The site on this bacterial HNH endonuclease poses an awkward chemical problem. It is mostly a surface of β-strands, where long, positively charged arginines lie among hydrophobic and hydrogen-bonding side chains. A binder has to cover that mixture while compensating each polar group for the water it displaces.

The target sequence is: MKQERNKVYVLVNADHNPDGTCRPRFITLEDGRKFEIDRLIHRCRAAATKVGGTGIRYTVSICGKQTYLFDEENGKWFVEFKTV

The starting design, an 89-residue minibinder, is: PSRAEMEAVLRQFFNGDDEDDKDPKYLEDLRDDFLSTLEDEIGEKPENARIIYDLVVRRFGTPDFRKYSQAEREEAVSIIVDYILRYDQ

Predicted structure:
């Protein structure tokens, strides 16, 4: 059975390095809670169905759990949470 | 998903990179991301995702996907998609 996922837009603090790379450091939720991104595990182009054309998927560790963070490459970022 | 959609997802995964490749947990984390990609992006069952992972590792002799040549990565994509289409019908 296919699980549906909620897209939740978040504030992202990221380092934009002189070589053009981007390293996300923190996310902030709408309720104001801020979480450090402990590790960057993987970075790849996102599936077109996720980002509406272009985008980058970051697999990150937040509070010890793997989480997908999506950069829409338009200034907006979201995480996806599973729904019931 | 279509064959072309699955191939695109997998090619993008194998062409990705990471920052923490010297972390002793890297291979475990890479495996978990590969399994999650199959489950969440392609829709495979967890048990089938693990079988596919094991098949790829056995075919190329290493769980470290960064060591796969471009030809090996292309072959891995083909093997995975053919398996899914053959056994998930």
């Amino acid at each position: 059975m296919k699980q549906e996922r909620n897209k939740v837009y978040v504030l992202v603090n990221a380092d934009h390095n002189p070589d053009g790379t981007c390293r996300p450091r923190f996310i902030t939720l709408e309720d104001g809670r801020k979480f450090e991104i402990d590790r960057l595990i993987h970075r790849c182009r996102a599936a077109a169905t996720k980002v509406g054309g272009t985008g980058i998927r970051y697999t990150v560790s937040i509070c010890g759990k793997q989480t997908y963070l999506f950069d829409e490459e338009n200034g907006k970022w979201f995480v996806e949470f599973k729904t019931v | 998903p279509s064959r072309a959609e699955m191939e695109a997802v997998l090619r993008q995964f194998f062409n990705g990179d990471d920052e923490d490749d010297k972390d002793p947990k890297y291979l475990e984390d890479l495996r978990d991301d590969f399994l999650s990609t199959l489950e969440d992006e392609i829709g495979e069952k967890p048990e089938n995702a693990r079988i596919i992972y094991d098949l790829v590792v056995r075919r190329f002799g290493t769980p470290d996907f960064r060591k796969y040549s471009q030809a090996e990565r292309e072959e891995a994509v083909s093997i995975i998609v053919d398996y899914i289409l053959r056994y998930d019908q």

All the structures here are models of the two proteins together, and every outcome is a prediction drawn from them, with nothing measured.

The binder's first helix brings Gln12 and Phe13 to target Arg45 and His42. The following loop runs along target residues 39 to 43, and the second helix faces target Arg57, Thr59, Gln66 and Tyr68. Each mutant is compared with the parent, meaning the best design so far.

## Mutant 1: D33H

D33H, in the second helix, is disfavored by the calculation. The parent's Asp33 forms a salt bridge with target Arg57 and hydrogen bonds with Thr59 and Tyr68. Histidine keeps the Thr59 bond and adds one to target His42, but only rests against Tyr68. Arg57 loses both the salt bridge and its hydrogen bond from binder Thr37, which may be the main cost.

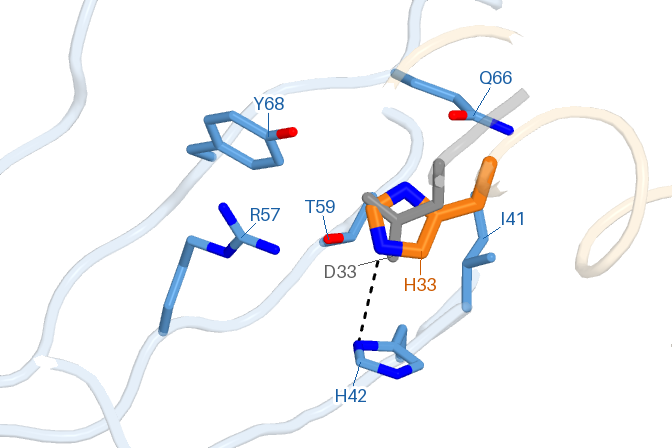
D33H among target Ile41, His42, Arg57, Thr59, Gln66 and Tyr68, with the old side chain gray, the new one orange and target residues blue. Dashes in these pictures mark polar contacts in a single prediction; the text counts only contacts that most of the models share.

## Mutant 2: D33Y

With D33Y, the calculation shows no real preference. The ring lies against target Ile41, His42, Thr59 and Tyr68, and the tyrosine hydrogen bonds to His42 and Arg57. This broader contact, with Arg57 still engaged, plausibly offsets the lost salt bridge. The parent keeps Asp33.

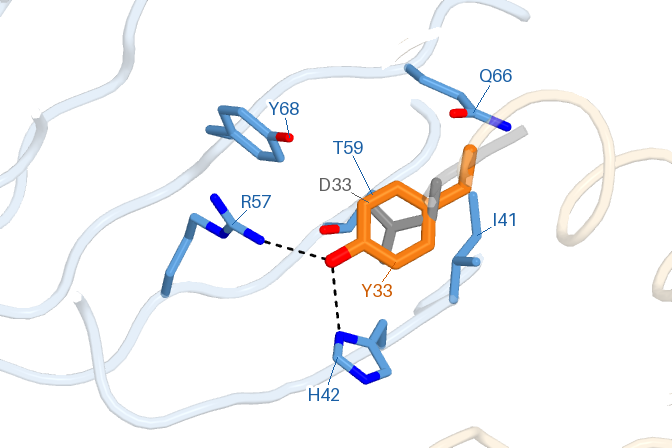
D33Y with target Ile41, His42, Arg57, Thr59 and Tyr68.

## Mutant 3: D29F

The calculation disfavors D29F, earlier in the same helix. Asp29 pairs with target Arg39, lies against Ile41 and hydrogen bonds through its backbone to Gln66. The mutant cannot be placed reliably on the target, so it is only an inference that the ring is too bulky here.

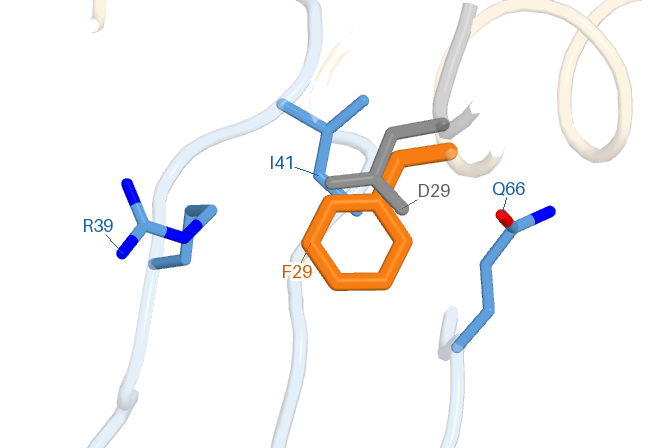
D29F beside target Arg39, Ile41 and Gln66.

## Mutant 4: D17L and D29A

Together, D17L and D29A are disfavored. In the parent's loop, Asp17 makes backbone hydrogen bonds to target His42 and Arg43, plus a salt bridge to the latter. The mutations remove the charges facing target Arg43 and Arg39 at once, but the modeled complex is uncertain and neither can be blamed individually.

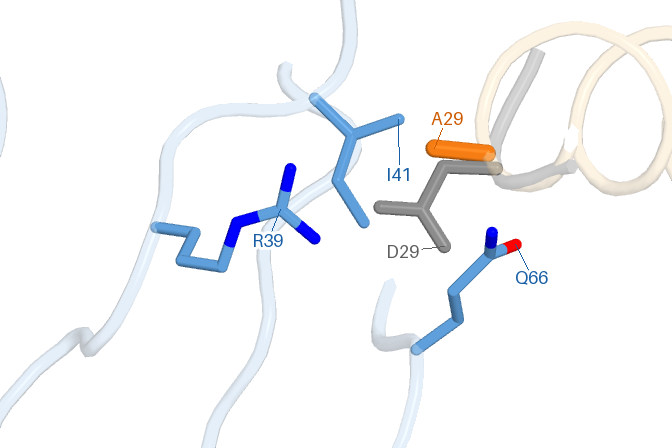
D29A with target Arg39, Ile41 and Gln66, the mutant superimposed on the parent's pose.

## Mutant 5: G16H

G16H, in the loop, is strongly disfavored by the calculation. Gly16 only grazes target His42, Arg43 and Cys44, and the mutant has no dependable placement, so contacts do not explain the drop. Glycine may leave room for the loop to approach the strand, or allow a backbone turn that other residues resist.

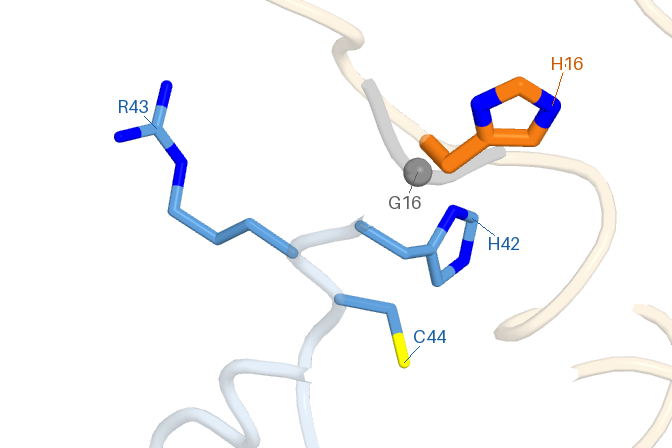
G16H next to target His42, Arg43 and Cys44.

## Mutant 6: G16S

G16S puts a much smaller residue at the same spot and is heavily disfavored. Serine could in principle hydrogen bond to the target strand that glycine skims, yet no convincing arrangement emerges. The difficulty seems to go beyond the bulk of a histidine ring.

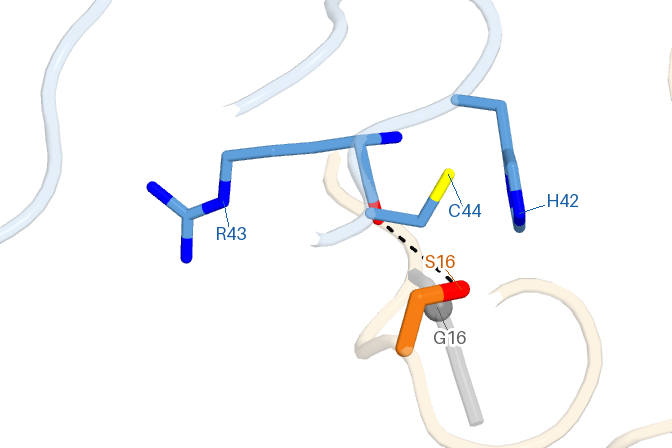
G16S alongside target His42, Arg43 and Cys44.

## Mutant 7: D32E and D33H

Combining D32E with D33H gives a mutant that the calculation disfavors. Binder Glu32 settles against target Gln66, which Asp32 hardly reaches. His33 contacts target His42, Thr59 and Tyr68, but Arg57 again loses its links to binder positions 33 and 37. Since D33H is disfavored alone, it is the likelier source of the penalty.

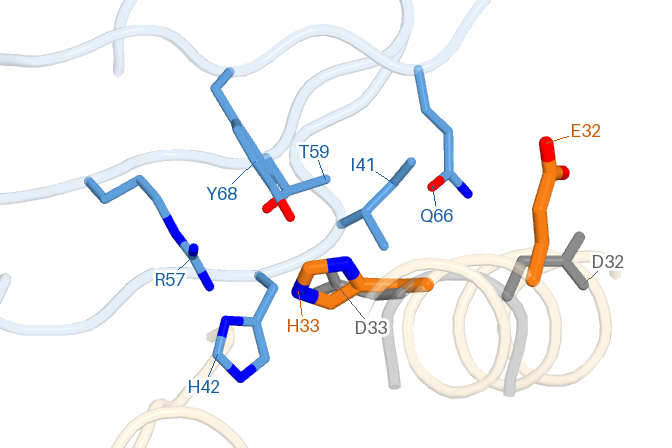
D32E and D33H with target His42, Arg57, Thr59, Gln66 and Tyr68.

## Mutant 8: D29P

D29P is disfavored relative to the parent. It removes the charge facing target Arg39 and constrains a stretch of helix whose backbone bonds to target Gln66. Proline has no amide hydrogen and could distort that helix, although the model is too uncertain to show the new contacts.

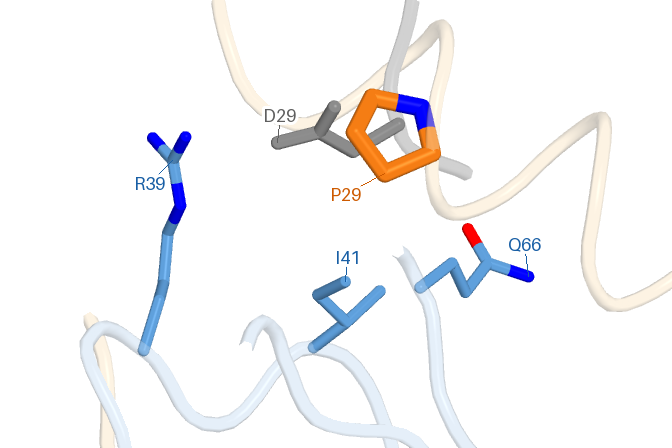
D29P near target Arg39, Ile41 and Gln66.

## Mutant 9: D23L and T37S

The pairing of D23L in the loop with T37S in the second helix is strongly disfavored. In the parent, Asp23 forms a salt bridge with target Arg39, and Thr37 hydrogen bonds to target Arg57. Leucine gives up the charge, while serine keeps a hydroxyl but loses a methyl group. Without a trustworthy complex or either single mutant, the cause stays open.

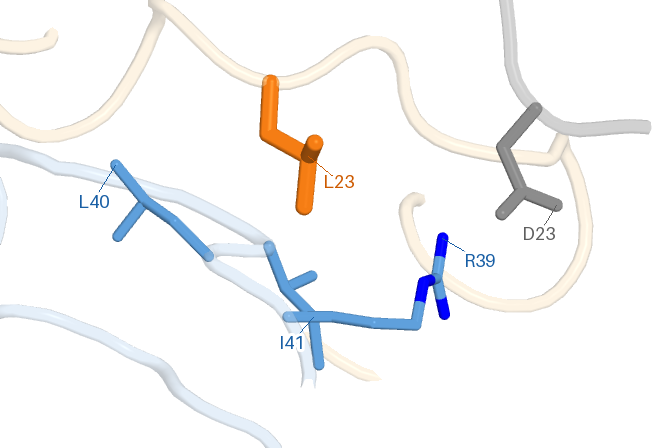
D23L with target Arg39, Leu40 and Ile41, the mutant overlaid on the parent's pose.

## Mutant 10: D33E

D33E keeps the charge and adds a methylene, and the calculation disfavors it by a wide margin. The new contacts cannot be read reliably. Aspartate fits among target Arg57, Thr59 and Tyr68, so a longer side chain may push the carboxylate past its partners, where partly burying it would be expensive.

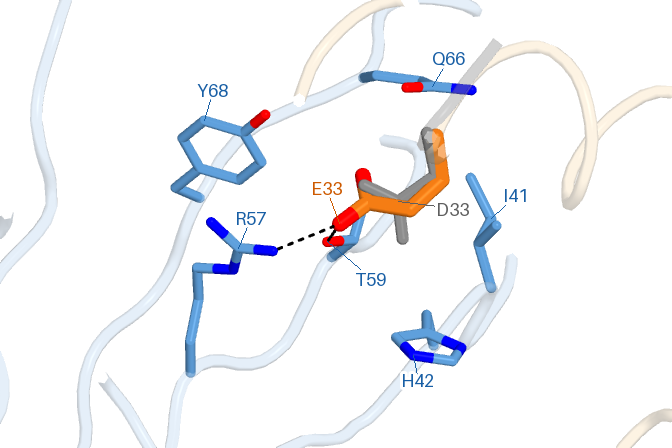
D33E amid target His42, Arg57, Thr59 and Tyr68.

## Mutant 11: G16A

G16A adds just a methyl group and is strongly disfavored. Once more the binder finds no well-defined position against target His42, Arg43 and Cys44. With histidine, serine and alanine all faring so poorly, the simplest reading is that the loop needs glycine's backbone freedom or its lack of a side chain.

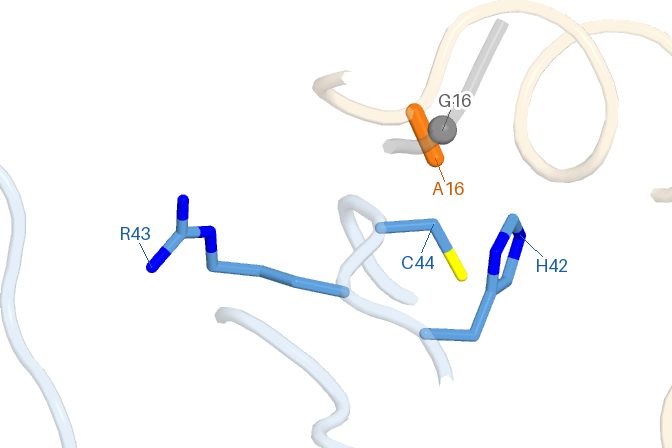
G16A beside target His42, Arg43 and Cys44.

## Mutant 12: D40Y

The calculation neither favors nor disfavors D40Y, late in the second helix. Binder Asp40 only brushes target Arg5 and Tyr68, whereas tyrosine lies against both, extends to Glu80 and Lys82, and hydrogen bonds to Glu80. The added contact brings no predicted gain, perhaps because stripping water from these charged groups cancels it. The mutation is not kept.

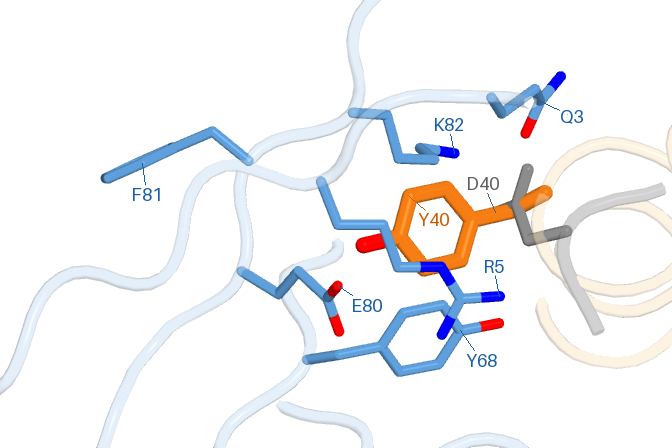
D40Y with target Arg5, Tyr68, Glu80 and Lys82.

## Mutant 13: D23P

Back in the loop, D23P is disfavored by the calculation. Asp23 lies along target Arg39 and pairs with its charge, and what replaces that contact is unresolved. Proline may offer the arginine too little surface, or it may bend the loop unhelpfully.

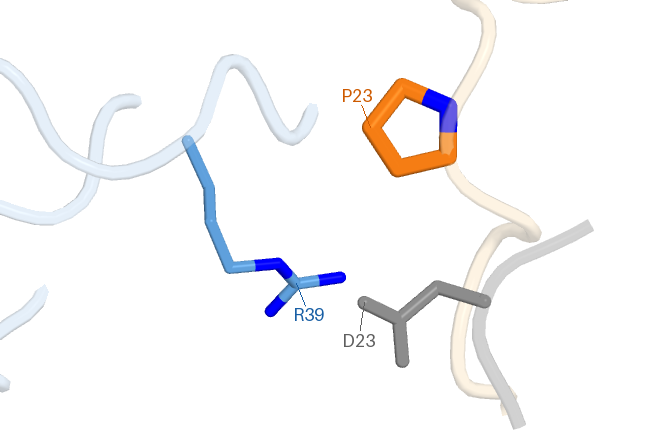
D23P and target Arg39, the mutant superimposed on the parent's pose.

## Mutant 14: D32S and D33S

D32S with D33S comes out about level with the parent, which stays in place. Ser33 gives up the bonds to target Arg57, Thr59 and Tyr68 and makes only glancing contact. Meanwhile binder Ser32 and Ser36 gain hydrogen bonds to target Gln66, and the Ser36 backbone bonds to Tyr68. These may compensate, suggesting that the salt bridge at position 33 is replaceable.

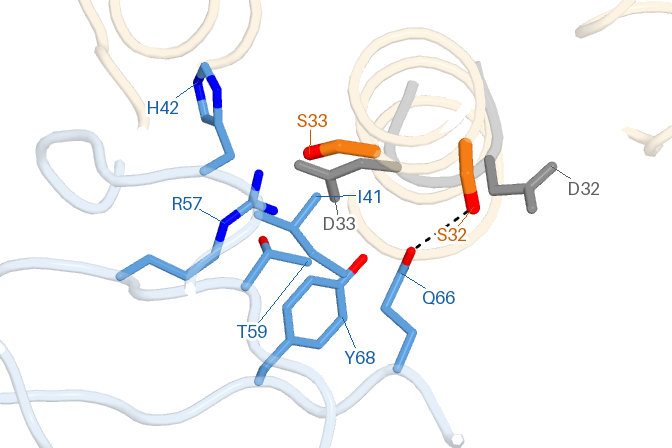
D32S and D33S with target Arg57, Thr59, Gln66 and Tyr68.

## Mutant 15: S36W

S36W leaves the prediction essentially unchanged. This second-helix position trades a hydrogen bond to target Tyr68 for ring contact with Tyr68 and Lys82, and binder Asp40 picks up a salt bridge to target Lys50. The exchange appears even, and the parent retains serine.

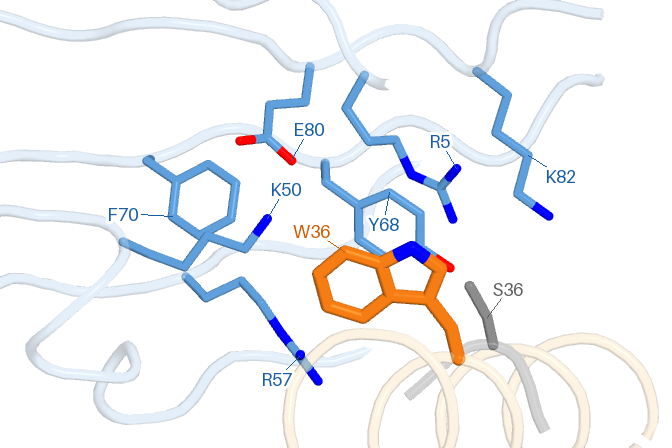
S36W among target Lys50, Arg57, Tyr68, Phe70 and Lys82.

## Mutant 16: F13L and D20E

F13L and D20E, made together, are sharply disfavored by the calculation. Binder Phe13 rests on target His42 and bonds to it through the backbone, while binder Asp20 hydrogen bonds to the main chain of target Leu40. Both contacts could be sensitive to side-chain shape, but the mutant's placement is unreliable and the two effects cannot be separated.

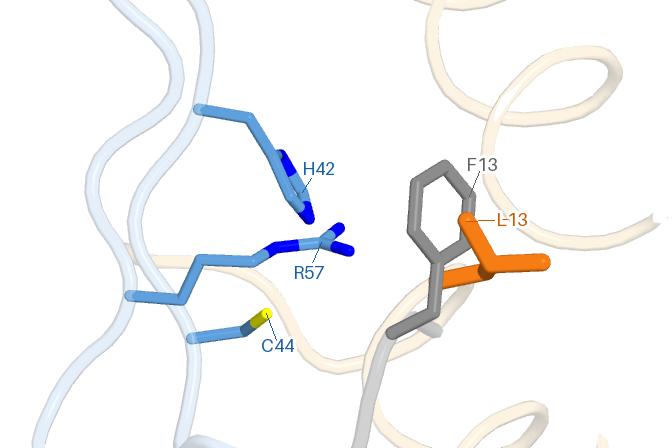
F13L with target His42, Cys44 and Arg57, the mutant overlaid on the parent's pose.

## Mutant 17: D32E

On its own, D32E is favored by the calculation, and this mutant becomes the parent. The extra methylene turns a marginal approach to target Gln66 into real packing, with no other contact changing, so reach is the likely explanation. The result also supports reading His33 as the liability when the two were combined.

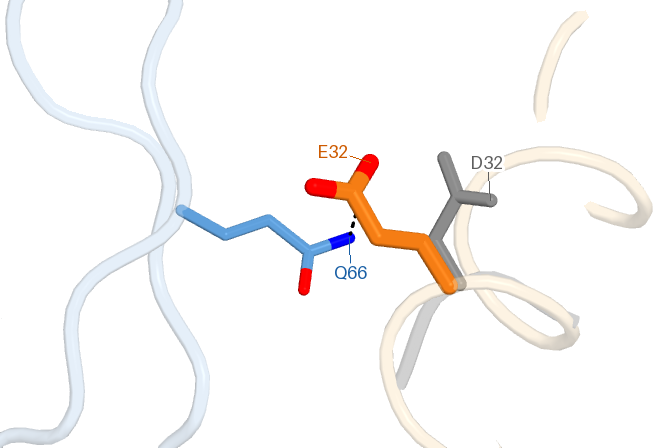
D32E next to target Gln66.

## Mutant 18: E19P and D29A

Added to the Glu32 parent, E19P and D29A are favored, and both are carried forward. Pro19 loses the salt bridge to target Arg23 but stays against Leu40. Ala29 loses the one to target Arg39 but keeps the Ile41 contact and the backbone bond to Gln66.

Around them, binder Asp17 now lies against target Arg43, binder Asp18 hydrogen bonds to target His42, and binder Asp20 pairs main chain to main chain with target Leu40. Proline may hold the loop in a shape that suits the strand, and alanine is comfortable in a helix, but neither mutation is tested alone.

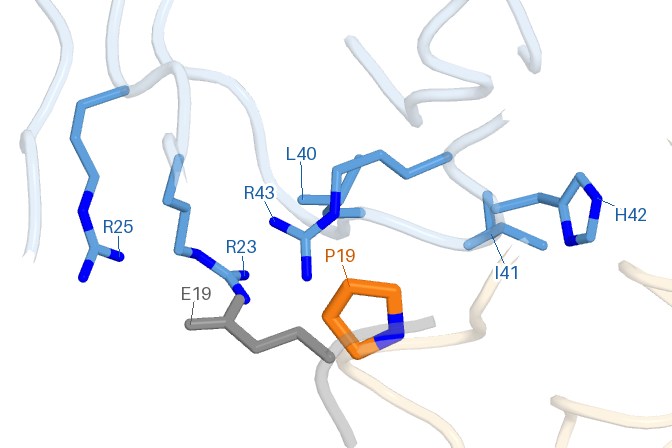
E19P with target Arg23, Leu40, Ile41, His42 and Arg43.

## Mutant 19: D23W

The calculation favors D23W, which joins the mutations already kept. Tryptophan gives up the salt bridge to target Arg39 but lies across both Arg39 and Ile41, and binder Asp20 also closes onto Arg39. Hydrogen bonds are lost from the binder's Asp17 backbone to target His42 and from binder Thr37 to target Tyr68. A broad indole suits both an arginine and an aliphatic neighbor, which plausibly outweighs those losses.

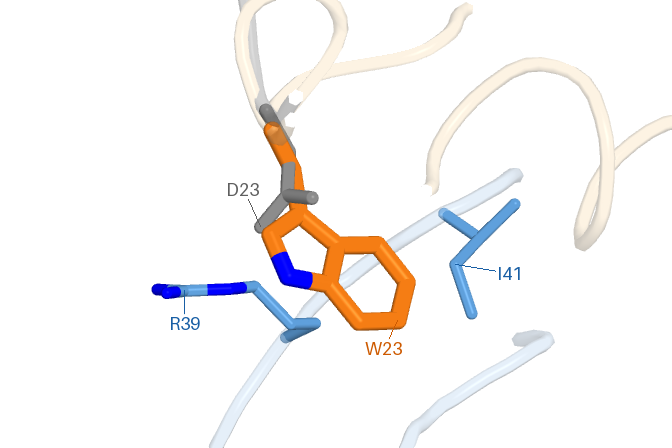
D23W beside target Arg39 and Ile41.

## What this target wants

The best design carries E19P, D23W, D29A and D32E. The calculation favors it strongly over the start, and its interface is predicted with confidence.

Its sequence is: PSRAEMEAVLRQFFNGDDPDDKWPKYLEALREDFLSTLEDEIGEKPENARIIYDLVVRRFGTPDFRKYSQAEREEAVSIIVDYILRYDQ

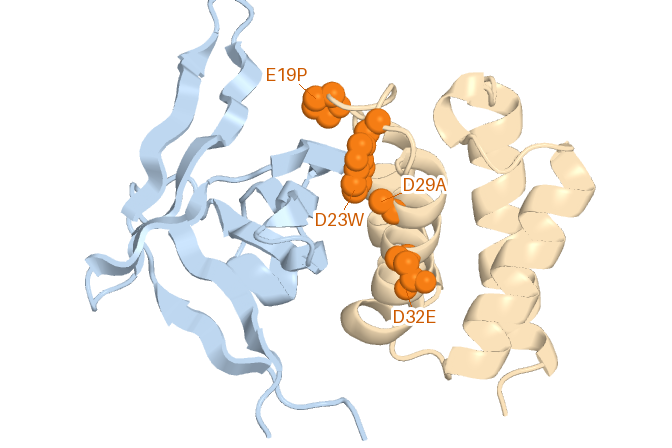
The whole final complex, with the target pale blue, the binder pale orange and the side chains that differ from the start as orange spheres.

The predictions favor a binder loop that follows the target strand from Arg39 to Arg43 and hydrogen bonds to its main chain. That loop has glycine at 16, Asp17 paired with target Arg43, Asp18 bonded to target His42, and Asp20 engaging target Leu40 and Arg23. Nonpolar side chains complete the cover: Phe13 on target His42, Pro19 on Leu40, a large aromatic at 23 over Arg39 and Ile41, and a small residue at 29 against Ile41.

Along the second helix, they favor glutamate at 32 to reach target Gln66, and retain a short carboxylate at 33 among target Arg57, Thr59 and Tyr68. Tyrosine at 33, or serines at both positions, only match the original aspartates. Binder Ser36 bonds to target Tyr68, binder Thr37 and Glu41 hold target Arg57, and binder Asp40 pairs with target Arg5. The aromatics tried at 36 and 40 add contact without predicted benefit.

The calculation argues against a side chain at binder position 16, histidine or glutamate at 33, proline at 23 or 29, and phenylalanine at 29. For all the target's arginines, the favored design has fewer acidic residues than the start, so the predictions favor keeping carboxylates where they fit closely and covering the rest of the site with well-matched nonpolar side chains.